# A nanobody against a Bradyrhizobium recombinase domain

The starting design is a 118-residue nanobody (VHH) that lies along a helix and neighbouring strand of its target, a resolvase/invertase-type recombinase catalytic domain-containing protein from Bradyrhizobium sp. CCBAU 53338. All structures and binding effects described here are computed, not measured.

Target sequence: MTLSYDPQNSCAIYARVAHESTEEIDRQVAACAFRASELDREVHHLFVDNGASGMEIGPSLQRLLEMARFGSFGHLIVQDQVRLAKSVGLRIFVLTDLATAGVKVEMLSERTWPYEPNVFTPGLR

Starting nanobody: EVQLVESGGGLVQPGGSLRLSCAASDYPVSSLTNGWYRQAPGKGREFVAAITRFGTTLYADSVKGRFTISRDNSKNTVYLQMNSLRAEDTAVYYCAAFKPSRRIPMYWGQGTQVTVSS

Folding the sequences together gives this model.
């Protein structure tokens, strides 16, 4: 469809629920996809862990982190920090890994990262 | 490939109502996640409302309680009912859709003008 593609403007979405629910996954994906369009970003990657607790890195999150390390996308949209990981320690690890890969993380919730005054959080900054 | 055609825009007085339609082709609307955006002159595109394949609705805070998104699968059409219209609702309204998949290209209609003016 599109012949030119810039990974820095490419977006990934991550959705996760602890107990299988295709309906809740679809809701998270819809919210994130429309936000990506509001930010004028194309979504090229969808990662879903449907039935993963968030207390460990699920299979799709693992693949997401690997692709981030290879520069496959520059932006990640998730509903909130807990979708990345329920465990605080694991969440910090994931956010640090994404920041190291240069991925900017957008969260739909109003909660900001504790040390960042702006809403759009580029990793730990 | 999904194609979207909007209709129903027009000029209306404050407090009035309009119903926008978005006819989809090539895919059933029941297999799509559909939404509406608007863009006022000199401003960025703003999310308005969305409806998922399962019928879950999402609304921007600025339109909650006034706008209702719905769909009619038999007509392959998505609707945006806009009530209690205000001057700040003046914009070009765009229908949008995607089919949930590994890659999510967003499809857009051509836009329909809504003008709220005395």
């Amino acid at each position: 469809m599109t012949l030119s593609y810039d990974p820095q403007n490419s977006c990934a979405i991550y959705a996760r629920v602890a107990h299988e629910s295709t309906e809740e996954i679809d809701r998270q994906v819809a919210a994130c996809a429309f936000r990506a369009s509001e930010l004028d970003r194309e979504v090229h990657h969808l990662f879903v862990d449907n039935g993963a607790s968030g207390m460990e890195i699920g299979p799709s999150l693992q693949r997401l982190l690997e692709m981030a390390r290879f520069g496959s996308f520059g932006h990640l949209i998730v509903q909130d920090q807990v979708r990345l990981a329920k465990s605080v320690g694991l969440r910090i690890f994931v956010l640090t890994d994404l920041a190291t890969a240069g991925v900017k993380v957008e969260m739909l919730s109003e909660r900001t990262w504790p040390y960042e005054p702006n809403v759009f959080t580029p990793g730990l900054r | 490939e999904v194609q979207l055609v909007e209709s129903g825009g027009g000029l209306v007085q404050p407090g009035g109502s309009l119903r926008l339609s978005c006819a989809a082709s090539d895919y059933p609307v029941s297999s799509l996640t559909n939404g509406w955006y608007r863009q006022a002159p000199g401003k960025g595109r703003e999310f308005v409302a969305a409806i998922t394949r399962f019928g879950t609705t999402l609304y921007a805070d600025s339109v909650k309680g006034r706008f209702t998104i719905s769909r009619d699968n038999s007509k392959n059409t998505v609707y945006l009912q806009m009530n209690s219209l205000r001057a700040e609702d003046t914009a070009v309204y765009y229908c949008a859709a995607f089919k949930p998949s590994r890659r999510i290209p967003m499809y857009w209609g051509q836009g329909t003008q809504v003008t709220v003016s005395s």

Numbering is sequential along each chain and follows no antibody scheme.

Binder residues T33, Y37, F47, A50, F98 and M106 gather around F34 on the target helix. Toward the helix's start, in CDR2, R53 forms a salt bridge with target D26 and T56 hydrogen-bonds to target E23. In CDR3, R102 and I104 make backbone hydrogen bonds with target L46 and V43. This design is the first baseline, meaning the best design so far.

## Trial 1: A50L and F98M

Binding with A50L and F98M is predicted to worsen sharply. Both original residues touch target F34, and binder F98 also covers target V29, A30 and A33. The variant has no reliable pose, and the two mutations' effects cannot be separated.

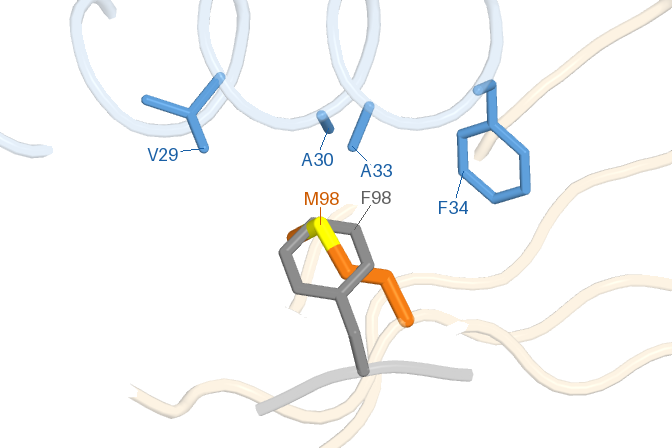
F98M beside target V29, A30, A33 and F34, with the old side chain gray, the new one orange and target residues blue. Here and below, any dashes link polar atoms that lie close in one sampled model; the description keeps to bonds found in a majority of the models.

## Trial 2: L58F and F98L

With L58F and F98L in place, the nanobody is expected to bind far worse. Binder L58 originally rests on target R27, A30 and A31. A ring is added there and removed at position 98, which may upset the fit along the helix, but the new contacts are uncertain.

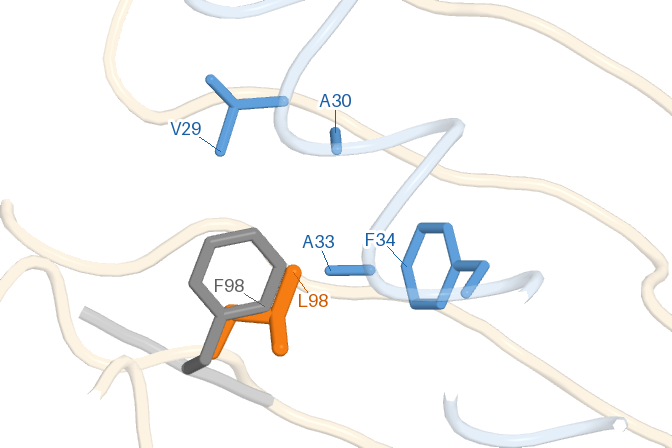
F98L beside target V29, A30, A33 and F34.

## Trial 3: N34F and T56W

Against the baseline, the N34F and T56W variant ranks far lower for predicted binding. Binder N34 only grazes target F34, while T56 bonds to target E23 and leans on R27. Both small polar residues become bulky aromatics, and no dependable complex emerges to show which matters.

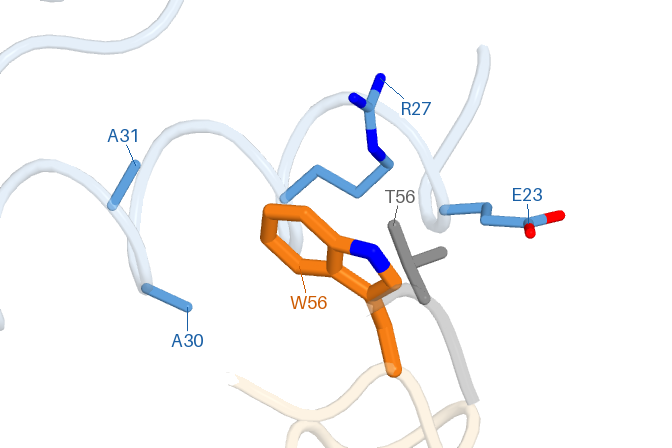
T56W with target E23, R27, A30 and A31.

## Trial 4: T33F

Predicted binding worsens with T33F. The binder's threonine sits against target A30 and F34, as does its F98. Another ring may be hard to accommodate among these particular neighbours, although the variant cannot be placed firmly enough to tell.

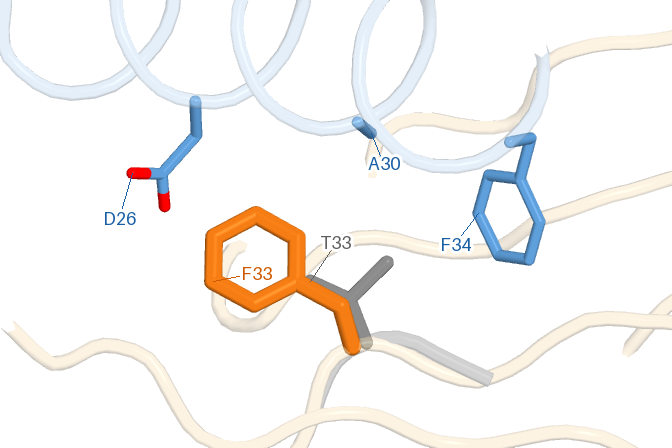
T33F with target D26, A30 and F34.

## Trial 5: R53F and R103W

Carrying R53F and R103W, the nanobody is expected to bind less well. Phenylalanine cannot keep the salt bridge to target D26, and tryptophan replaces an arginine lying against target H44. Losing the charge pair is a plausible cost, but the bound arrangement is unresolved.

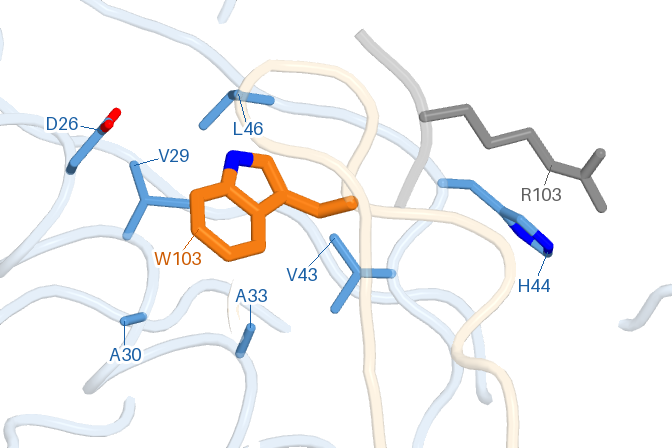
R103W, laid onto the earlier design's pose, with target residues including V43, H44 and L46.

## Trial 6: N34Y and A96M

The N34Y and A96M variant falls below the baseline in predicted binding. Binder N34 and A96 each only brush target F34. Enlarging them yields no trustworthy pose, suggesting that a light contact need not mean room to fill.

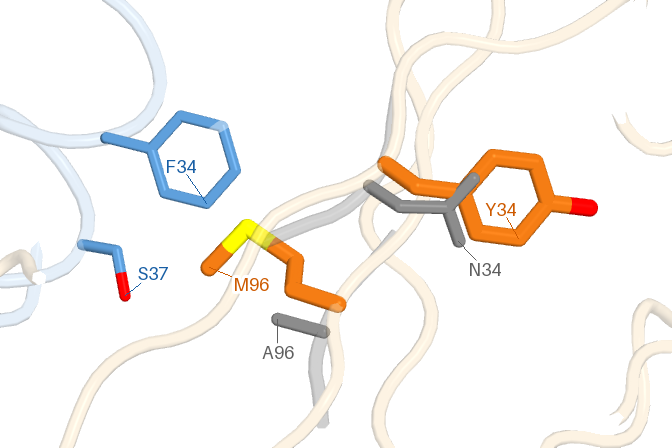
A96M and N34Y with target F34 and S37.

## Trial 7: P105K

Binding with P105K is predicted to improve greatly. The CDR3 proline hardly reaches target V43, and the lysine makes no lasting target contact. The gains appear elsewhere: binder framework residue R45 now hydrogen-bonds to the backbone of target S37 and forms a salt bridge with target D40.

Removing proline's backbone constraint may let the nanobody settle differently, though the added charge could also contribute. This variant becomes the baseline.

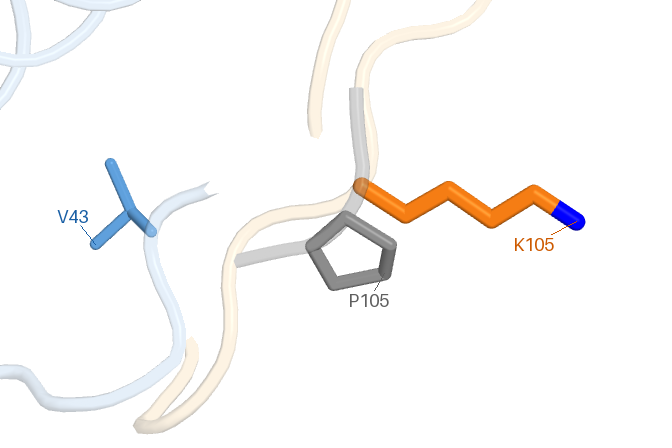
P105K with target V43.

## Trial 8: F98W and R102M

With F98W and R102M, the nanobody is expected to bind much more weakly. Methionine removes a positive charge close to target R63 and could in principle retain the backbone bond to target L46. Any benefit may be outweighed by the larger ring facing the helix, but no reliable pose confirms this.

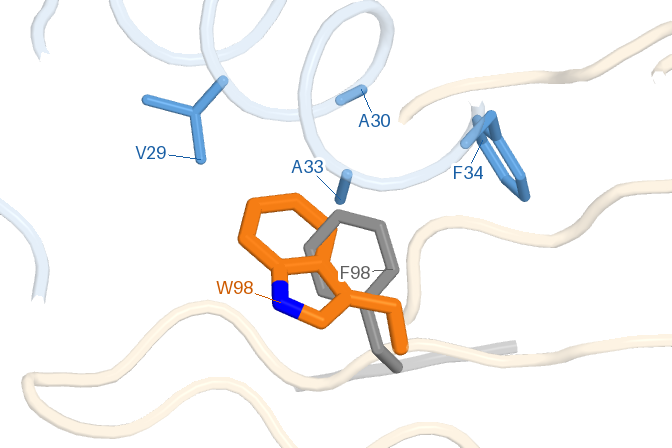
F98W beside target V29, A30, A33 and F34.

## Trial 9: T52N and F98N

Compared with the baseline, the T52N and F98N variant ranks far lower for predicted binding. Binder T52 originally touches target D26, and F98 covers a nonpolar stretch of helix. Polar asparagine probably suits that stretch poorly, although neither new side chain can be located with confidence.

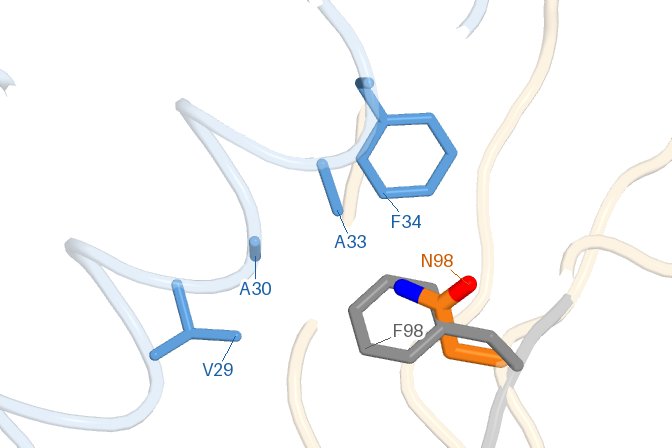
F98N, laid onto the earlier design's pose, with target V29, A30, A33 and F34.

## Trial 10: T56Y and R103K

Modelled binding drops steeply with T56Y and R103K. Tyrosine keeps threonine's hydrogen bond to target E23 and its contact with R27, and adds packing against E23. Lysine, however, scarcely reaches target H44, which arginine both lay against and hydrogen-bonded. That loss is the visible suspect, but a cost from tyrosine's bulk cannot be excluded.

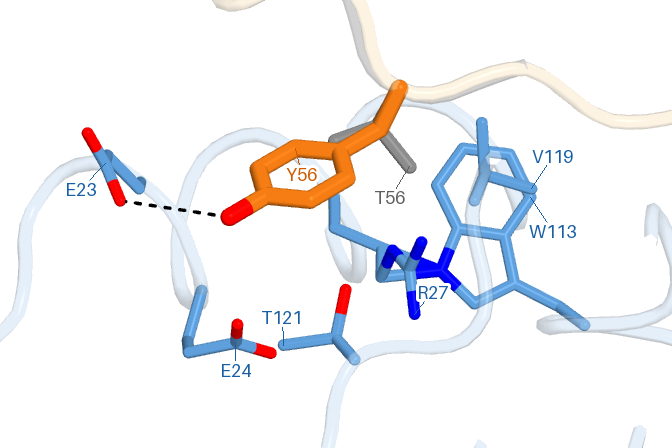
T56Y, with the old binder laid onto the new pose, among target residues including E23, R27 and W113.

## Trial 11: T33S and G35M

With T33S and G35M in place, far poorer binding is expected. Serine removes a methyl group from a residue touching target A30 and F34, while methionine adds bulk where glycine just skims F34. Either could disturb the packing, and the variant's placement is uncertain.

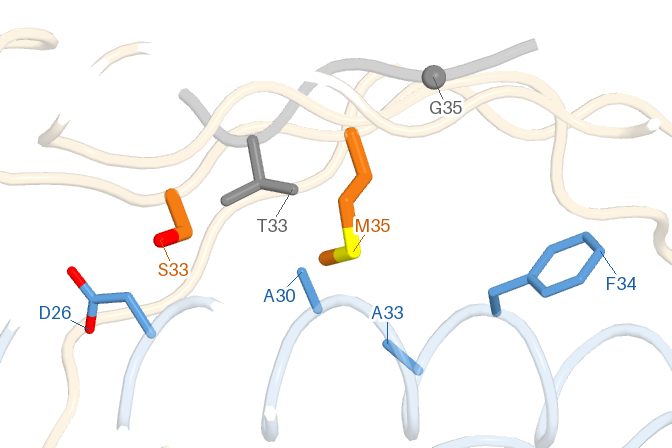
T33S and G35M with target D26, A30, A33 and F34.

## Trial 12: T33F and F98M

Set against the baseline, the T33F and F98M variant ranks higher for predicted binding. Binder F33 keeps the contacts with target A30 and F34 and extends to D26 and V29. Binder M98 retains target A33 and F34 but gives up V29 and A30. Binder R53 gains packing and a backbone hydrogen bond with target D26, L58 leaves target R27, and M106 shifts from target F34 to S37.

T33F alone lowers predicted binding in trial 4, so the flexible methionine plausibly makes room for the ring, although that earlier variant also lacks P105K. Both mutations join the baseline.

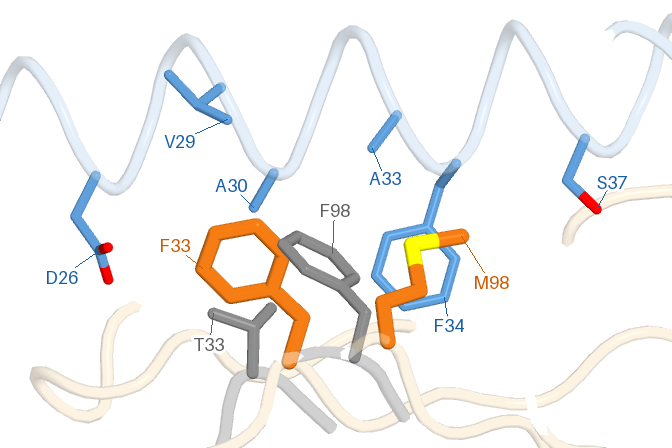
F98M and T33F with target D26, V29, A30, A33, F34 and S37.

## Trial 13: A50L and T57L

Binding with A50L and T57L is predicted to deteriorate greatly. Binder A50 touches target F34, whereas T57 has no persistent target contact. Without a credible pose for the variant, the contacts do not identify the cause.

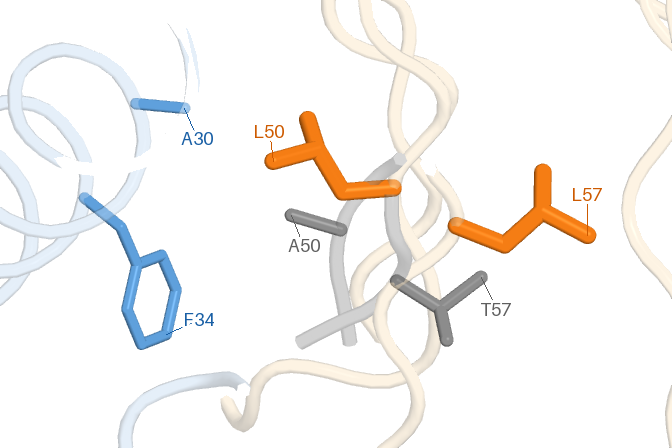
A50L and T57L with target A30 and F34.

## Trial 14: A50L

With A50L alone, the nanobody is expected to bind far worse, so the previous loss does not require T57L. Leucine may crowd this baseline's arrangement around target F34, where alanine fits, though again no firm pose is available.

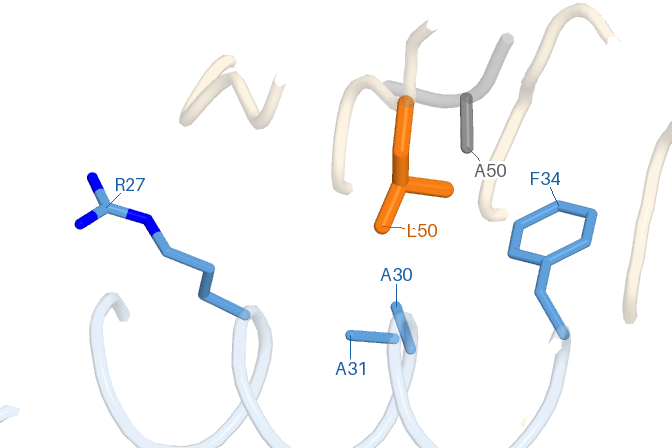
A50L with target R27, A30, A31 and F34.

## Trial 15: A50L and M106S

The A50L and M106S variant ranks above the baseline for predicted binding. Binder L50 now reaches target A30 as well as F34, while S106 gives up methionine's contact with target S37. Binder F47 also loses its packing against target E38, and R103 its hydrogen bond to target H44.

Comparison with trial 14 shows that M106S makes the leucine acceptable. A smaller residue may give the interface room to adjust, but the contacts do not reveal how. Both mutations are carried forward.

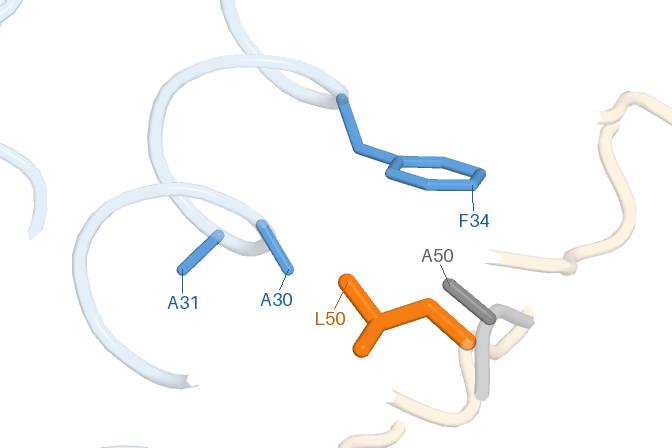
A50L with target A30, A31 and F34.

## Trial 16: F33A

Predicted binding falls sharply with F33A. The binder's ring spans target D26, V29, A30 and F34, whereas alanine only grazes A30 and F34. This single mutation suggests that the ring's coverage is important, and the baseline keeps it.

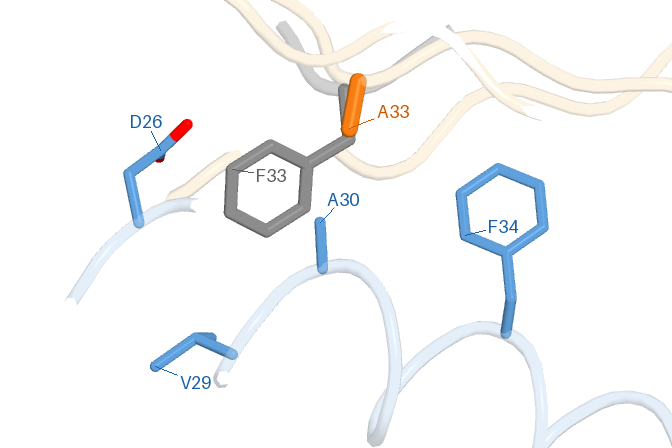
F33A with target D26, V29, A30 and F34.

## The resulting design

The best design is that of trial 15, carrying T33F, A50L, F98M, P105K and M106S. Its predicted binding is far better than the starting design's, and its interface is modelled with confidence.

Final sequence: EVQLVESGGGLVQPGGSLRLSCAASDYPVSSLFNGWYRQAPGKGREFVALITRFGTTLYADSVKGRFTISRDNSKNTVYLQMNSLRAEDTAVYYCAAMKPSRRIKSYWGQGTQVTVSS

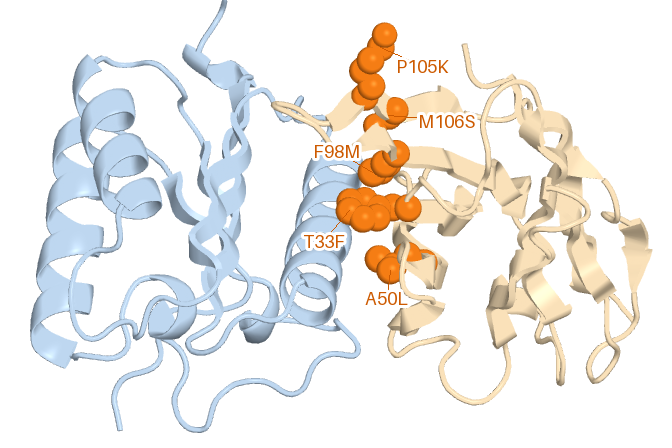
The whole final complex, with the target pale blue, the binder pale orange and side chains that differ from the start as orange spheres.

## What this target wants from a binder

The predictions favor closely fitted nonpolar side chains over target V29, A30, A33 and F34. The preferred binder combination is an aromatic ring at 33, a flexible methionine at 98, and leucine at 50 provided that 106 is the small serine. Framework Y37 and F47 complete the enclosure of target F34.

Around this core, the favored design keeps polar contacts: binder R53 with target D26, T56 with target E23, R45 with target S37 and D40, and the CDR3 backbone with target V43 and L46. It also retains binder R103 against target H44 and has lysine in place of proline at 105.

The predictions discourage shrinking binder F33 or adding core bulk without a compensating change. Variants with large residues at binder positions 34, 35, 56 or 96, or without arginine at 53 or 103, also fare poorly, though none of those changes is tested alone. Core positions are best judged together, since a mutation that lowers predicted binding by itself can be part of an improvement when paired with another.